# Designing a minibinder against an Enterobacteriaceae surface exclusion protein

A tyrosine on one strand of this Enterobacteriaceae surface exclusion protein lay at the heart of the binding site, among charged and hydrophobic side chains from nearby strands and loops.

The target sequence, possibly a single domain: MAPINTPITLAIYENQSEKKKKVQQVVQQIKESSPFAPTSDYEQLSFSKSCYFGIDIKNGTMLYVRIYPNNVMDVIGLDIHNFTRTVAEDGKLEIHTTYVSLPMIPLEISGISSRTLANTMHTMAARGYEYKERFPQMIRYRVKEWEKVAGVPVAEVF

The starting 65-residue minibinder: MIPIEDMTLEEAKAELHRAYREEDAKEILAGMLTDPRDRRNYRRSMRRIRRRIRRLKRRIRRLEQ

The predicted pose of the binder on its target:
Amino acid sequence: MAPINTPITLAIYENQSEKKKKVQQVVQQIKESSPFAPTSDYEQLSFSKSCYFGIDIKNGTMLYVRIYPNNVMDVIGLDIHNFTRTVAEDGKLEIHTTYVSLPMIPLEISGISSRTLANTMHTMAARGYEYKERFPQMIRYRVKEWEKVAGVPVAEVF
Amino acid sequence: MIPIEDMTLEEAKAELHRAYREEDAKEILAGMLTDPRDRRNYRRSMRRIRRRIRRLKRRIRRLEQ
């Protein structure tokens, strides 16, 4: 592990920490301003990729938030109708979506089994949910709000 | 496909985001590849996408001058 106090290592750590904070701020705003309420066992923040993934089993919704090296963010809502399949391996999960512009979401998974996450998602799809308001569309329609919270652009998804 | 040298600033920024998504997907999923031929193809594709990212960043810098 590189020493935390070298100038180069500290600058890299501070930059990744800043990106992680932006992701956390957007996730927190979504939790405070929508029905999205994941349990702690089903959410993960990846430090190395500044990437959040969370599952709300009760409401049948999922959230993916990722910031890239150029400070552009993906903020993606999912429900049981807009993922099609998963591919799970140790430490990795592919989520295949109906979004033309983002047909597959790749995840590094730690702490919880990627197969457990995949099984949870398919159990949710088999259970079925009746949605009054669609979470993926709500996330897409409020892009300007996420940009304001994060202070960075949020890419459109379609 | 628009050649990078013909892109506007907004087109280059959008393409850079797409390129980062592609790079991210390839890096995360490389551990699922076991066939040596697939691993060689992966390394080749990573070199290609990283070069494209560098060229897009250079184009954007020039357009923002």

All structures and outcomes here were computed, with predictions standing in for any assay.

The binder's first helix lay across the site, with H17, Y20, R21 and D24 gathered around that tyrosine, target Y68. Farther along, binder I28, L29 and M32 met a patch around target E94 and P106. Each variant was made from, and compared with, the best design so far, called the baseline.

## I28→V

Binder I28 rested against target P106, L107 and E108. Shortened to valine, it ranked worse. V28 touched target K92 and P106 but lost L107 and E108, and binder D24 and A25 also gave up contacts. The smaller side chain probably covered too little of this strand.

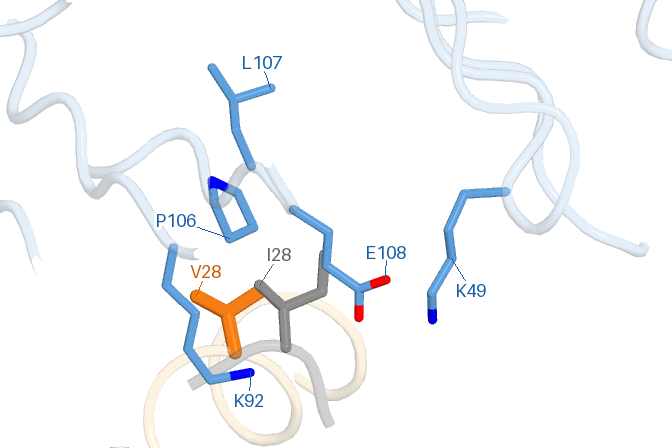
I28→V near target K92, P106, L107 and E108, with the old side chain gray, the new one orange and target residues blue. Only one of the repeated predictions is pictured each time, with dashes for its possible hydrogen bonds; the description keeps to bonds found in a majority of the models.

## R21→M and M32→Y

Binder R21 formed a salt bridge with target D74, hydrogen-bonded to the S101 backbone and lay against Y68 and L102. Binder M32 touched target E89, K92 and E94. The calculation strongly disfavored replacing them with methionine and tyrosine, and could not place the binder reliably. Methionine cannot form arginine's salt bridge, a plausible cause, though the tyrosine may also have contributed.

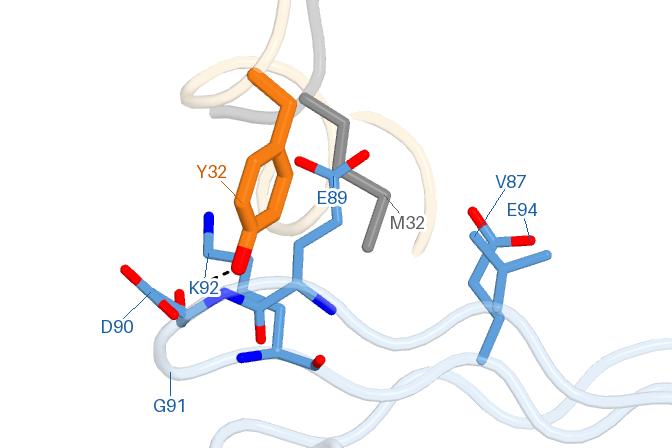
M32→Y beside target E89, K92 and E94.

## D24→L and N41→D

Binder D24 made salt bridges with target K49 and R66 and touched Y68, while N41, on the second helix, had no lasting target contact. With both edits, predicted binding was stronger, and this variant became the baseline.

L24 lay against target R66 and Y68, and D41 stayed clear of the target. Exposed salt bridges often gain little because their charges must shed water, so covering the tyrosine ring and arginine's stalk with leucine may have been worth more. Neither edit was tried alone.

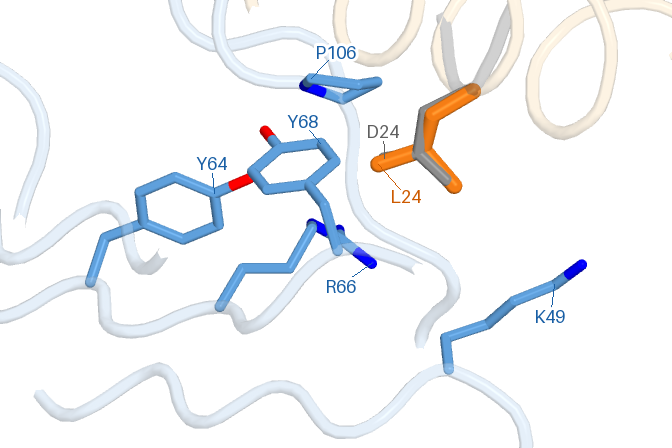
D24→L among target K49, R66, Y68 and P106.

## L29→V

Binder L29 contacted target E94 and M104. Valine in its place left the ranking about the same, and the baseline kept leucine. V29 held E94 and lost M104, while binder I28 picked up target K92. The M104 contact was apparently dispensable, or its loss was offset.

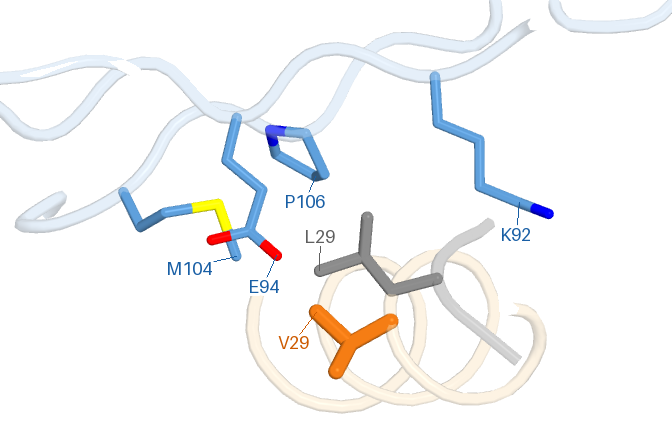
L29→V near target E94 and M104.

## L16→Y and A25→F

Binder L16 leaned on target N70, and A25 only grazed M104 and P106. The variant with aromatic rings at both positions ranked far worse and yielded no trustworthy model of the complex. Phenylalanine may have been too large for the space alanine occupied, but its effect could not be separated from the tyrosine's.

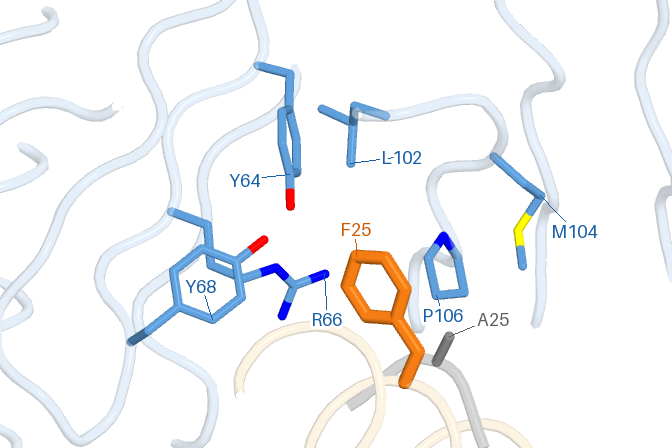
A25→F facing target Y68, L102, M104 and P106.

## R18→Q

Binder R18 had no persistent contact with the target. The calculation favored glutamine, and the edit was carried forward. Q18 hydrogen-bonded to the backbone of target S101, although binder L16 loosened from target N70. The neutral amide likely helped by securing the same loop that binder R21 held.

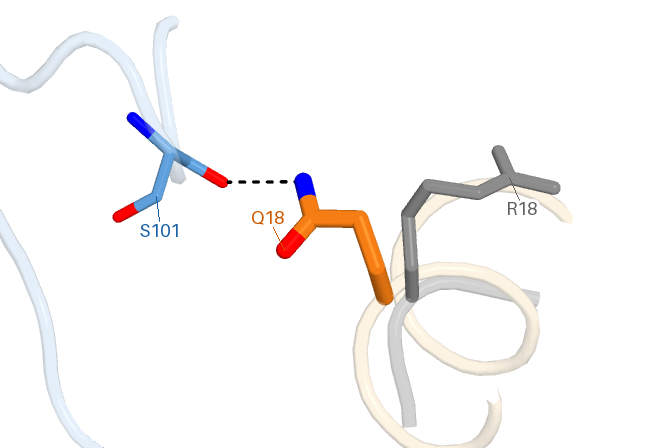
R18→Q next to target S101.

## L16→F and L29→I

Binder L16 now only brushed target N70, while L29 touched E94 and M104. Predicted binding became much weaker with phenylalanine and isoleucine at these positions.

F16 settled against target N70, I29 kept M104 but lost E94, and binder H17 gained a hydrogen bond to N70. These modest shifts did not explain so large a drop. Since valine had been tolerated at 29, the ring at 16 was the likelier cause.

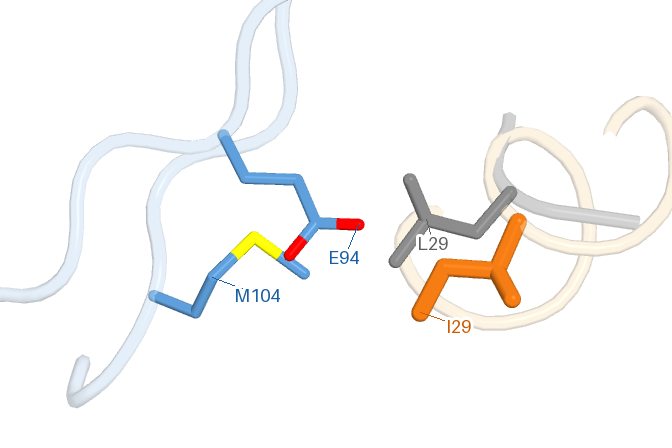
L29→I beside target E94 and M104.

## Y20→W and E27→Q

Binder Y20 lay along target Y68, P69 and N70, and E27 made glancing contact with K49. Together, the edits ranked far worse. W20 touched the same residues as the tyrosine, and Q27 drifted from K49. A poorer fit for the larger ring or a lost charge attraction was possible, but the contacts gave no clear explanation.

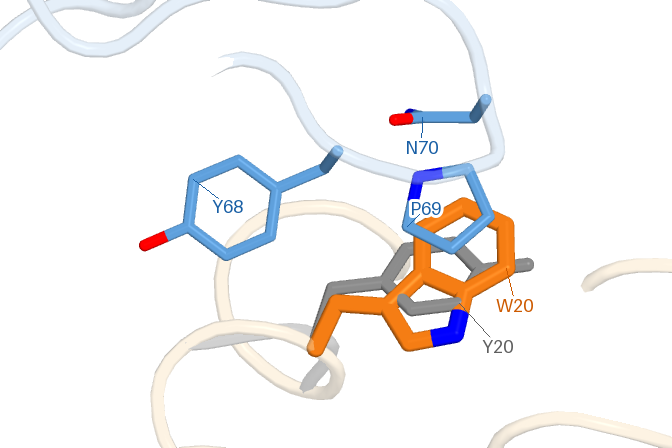
Y20→W against target Y68, P69 and N70.

## M32→R

Binder M32 sat against target E89 and K92. Arginine made no appreciable difference to predicted binding and was not kept. R32 merely skimmed target D90 and formed no salt bridge despite the acidic neighbors. This end of the interface seemed to contribute little.

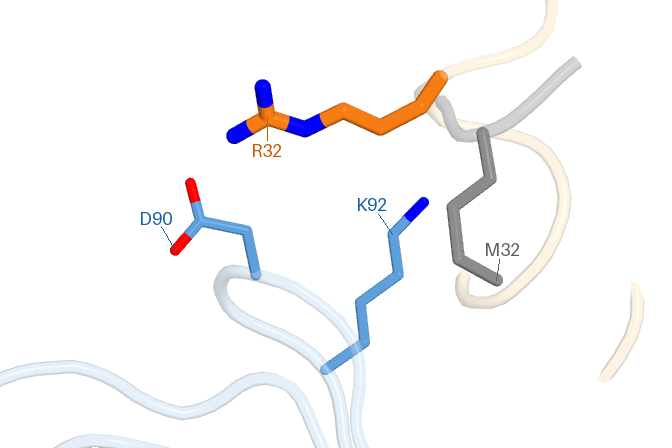
M32→R near target D90 and K92, with the old binder laid onto the new pose.

## R21→H

Besides touching target Y68 and L102, binder R21 bridged to D74 and now hydrogen-bonded to the backbones of both S101 and E156. Histidine was heavily disfavored.

H21 kept Y68 and L102, added P106 and bonded to the M104 backbone, but lost the salt bridge and both original hydrogen bonds. Shorter and mostly uncharged, it apparently could not replace arginine's network. As a lone edit, it tied the loss directly to this position.

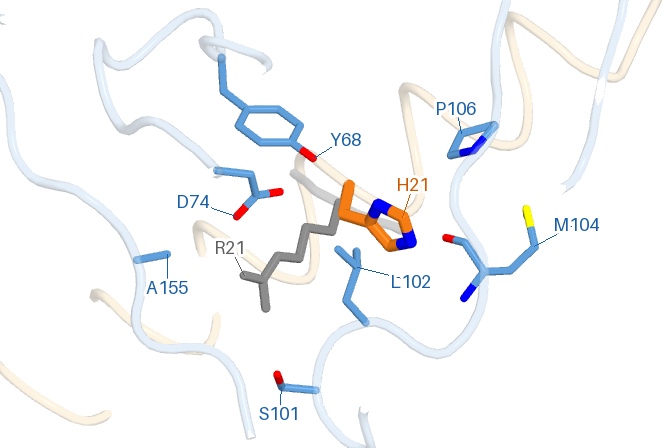
R21→H among target Y68, D74, S101, L102 and M104.

## R21→Q and E27→L

Here binder R21, the partner of target D74, S101 and E156, became glutamine, and E27, at the fringe of target K49, became leucine. The pair ranked far worse, with no dependable binding position predicted. Glutamine can donate hydrogen bonds but lacks arginine's charge and reach, which may have been enough to explain the drop regardless of the leucine.

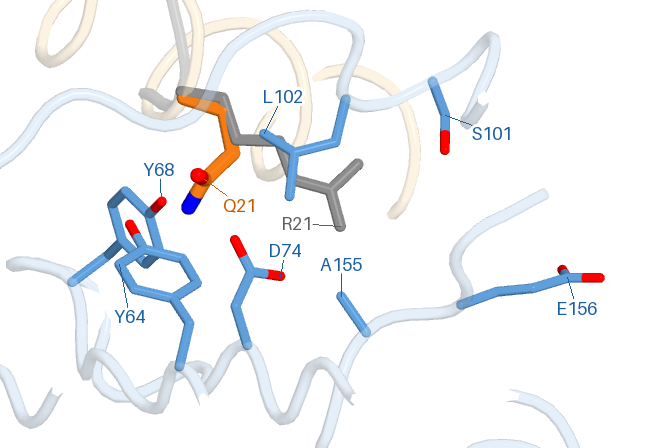
R21→Q near target Y68, D74, S101 and E156, with the variant laid onto the earlier design's pose.

## R21→N and L24→M

Binder R21 held its network around target D74, and L24 covered R66, Y68 and P106. Asparagine and methionine in their places gave weaker predicted binding.

N21 hydrogen-bonded to target Y68 and the M104 backbone and touched P106, while M24 traded Y68 for K49. Binder Q18 also lost its bond to target S101. Losing the D74 salt bridge again seemed the likely cost. The drop was smaller than with other replacements of R21, perhaps because the new contacts partly compensated.

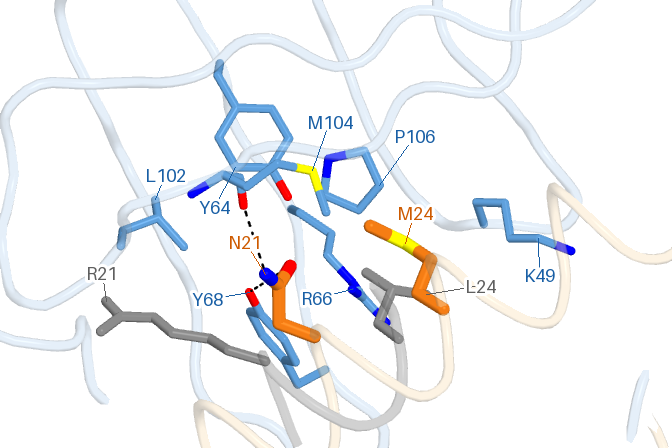
R21→N and L24→M around target K49, R66, Y68, M104 and P106.

## E22→F and I28→F

Binder E22 made no regular target contact, and I28 touched target P106 and E108. The variant with phenylalanine at both ranked better and became the baseline.

F22 remained off the interface. F28 spread over target K92, L93, E94, P106, L107 and E108, and its backbone hydrogen-bonded to K92. A broad ring suits a surface of proline and the carbon stalks of charged residues. That reading fitted the earlier loss with valine, although the contribution of F22 was not isolated.

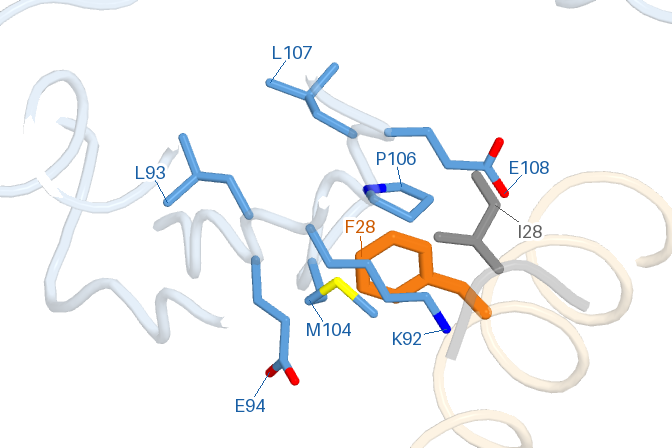
I28→F over target K92, L93, E94, P106, L107 and E108.

## L16→F and L24→A

Binder L16 was in marginal contact with target N70, whereas L24 sat snugly against R66, Y68 and P106. Predicted binding fell sharply when they became phenylalanine and alanine.

F16 reached N70, but A24 scarcely met leucine's former partners. Binder F28 also lost target L93, and binder L29 lost target E94. Alanine probably left a gap in the middle of the interface, though F16 had already appeared in a much weaker prediction and could share the blame.

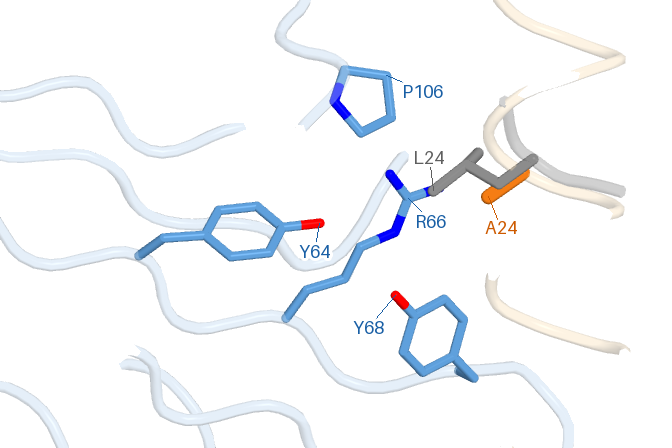
L24→A facing target R66, Y68 and P106.

## L29→K and D35→A

Binder L29 lay against target E94 and M104, and D35, in a loop, had no stable target contact. The calculation was essentially indifferent to this pair, so the baseline stood. K29 kept both contacts and added a salt bridge to E94, while A35 stayed away from the target. Lysine's carbon chain seemed to stand in for leucine, with the charge pair adding no evident benefit.

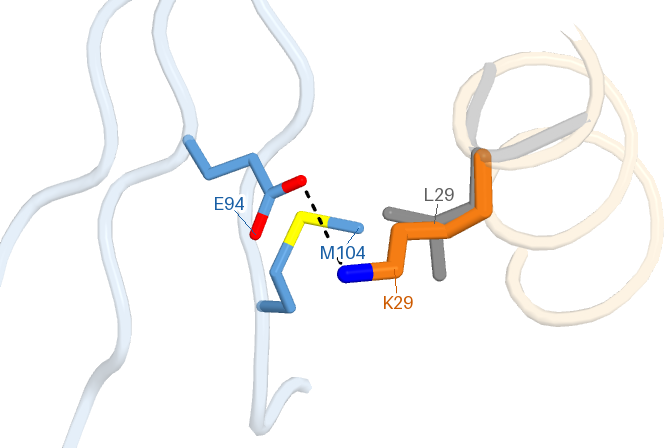
L29→K alongside target E94 and M104.

## Y20→T and R21→Y

Binder Y20 covered target Y68, P69 and N70, next to R21 and its bonds to D74, S101 and E156. The double edit was strongly disfavored.

T20 retained only Y68. Y21 touched target Y68, L102 and P103 and bonded to the M104 backbone, leaving arginine's polar partners behind. Reduced coverage of the P69 loop and the missing salt bridge could each have mattered.

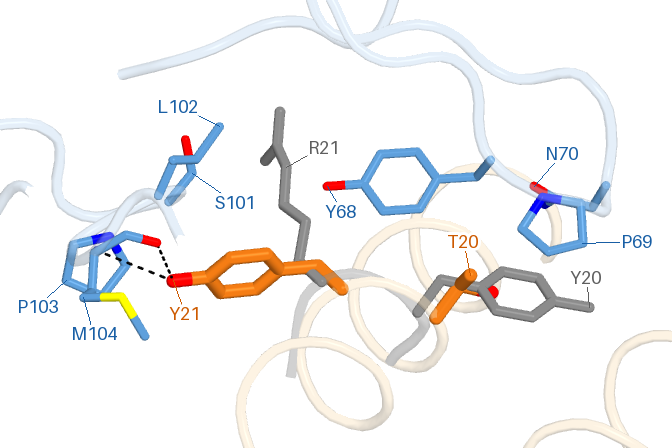
Y20→T and R21→Y around target Y68, P69, N70, L102 and M104.

## R21→V and L29→F

Binder R21 combined its polar bonds with contacts to target Y68 and L102, and L29 touched E94 and M104. With valine and phenylalanine, the design ranked far below the baseline.

V21 kept only Y68 and L102. F29 kept leucine's partners, but neighboring F28 lost target L93 and E108. Hydrophobic contact alone appeared insufficient at 21, and the new ring may also have nudged F28 aside.

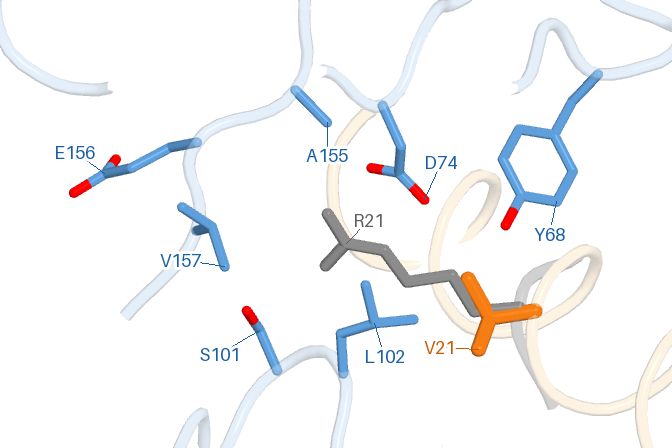
R21→V near target Y68, D74, S101, L102 and E156.

## Q18→D and F28→Y

Binder Q18 bonded to the backbone of target S101, and F28 spanned the K92–E94 and P106–E108 stretches. Aspartate and tyrosine made predicted binding much weaker.

D18 lost contact with the target. Y28 hydrogen-bonded to the backbones of target L93 and E94 but no longer reached L107 or E108, and the backbone bond to K92 disappeared. Aspartate cannot donate a hydrogen bond as glutamine does, and tyrosine's hydroxyl may have shifted the ring. Either could have driven the loss.

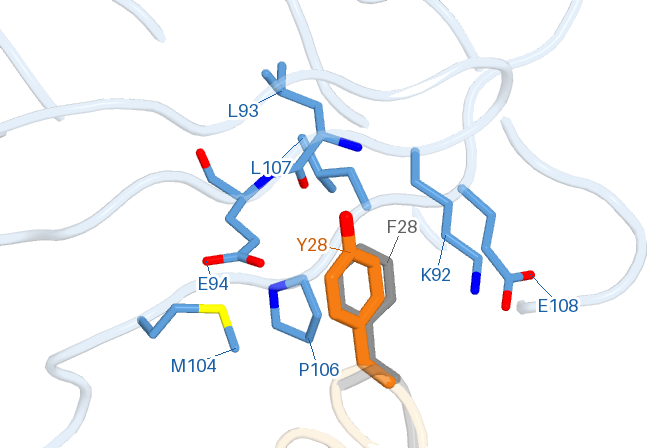
F28→Y among target K92, L93, E94, P106, L107 and E108.

## The resulting design

The best design carried R18→Q, E22→F, D24→L, I28→F and N41→D. It ranked far better than the start, and its interface was predicted with confidence.

Its sequence: MIPIEDMTLEEAKAELHQAYRFELAKEFLAGMLTDPRDRRDYRRSMRRIRRRIRRLKRRIRRLEQ

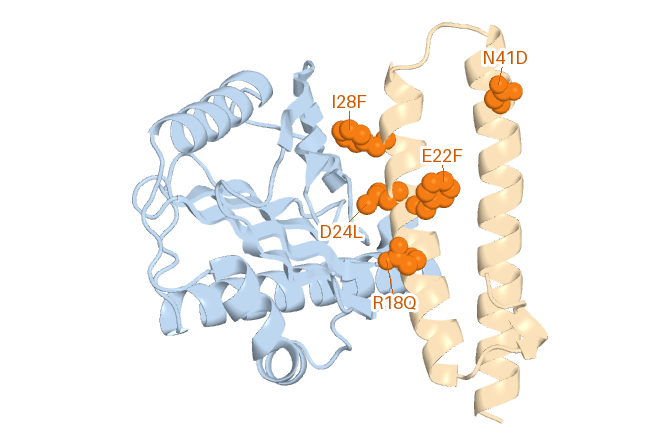
The final complex, with the target pale blue, the binder pale orange and side chains that differ from the start as orange spheres.

## What the target wanted from a binder

The predictions favored one helix that combined a polar anchor with hydrophobic coverage. The anchor was binder R21, reaching target D74 and the S101 and E156 backbones; every variant that replaced it ranked worse. Glutamine at 18 reinforced the hold on S101. Binder H17, never edited, also bonded to target D74 and joined Y20 around target Y68.

Beyond the anchor, the favored designs had leucine at 24, over target R66, Y68 and P106, and phenylalanine at 28, across the K92–E94 and P106–E108 strands. Binder positions 29 and 32 were more forgiving: 29 accepted valine or lysine, and 32 accepted arginine, without predicted gain.

The clearest things to avoid were replacing R21 and shrinking the side chain at 28. The calculation also disfavored variants with aromatics at 16 or 25, aspartate at 18, tryptophan or threonine at 20, alanine at 24 or tyrosine at 28, though each came with a second edit and so was a less certain warning.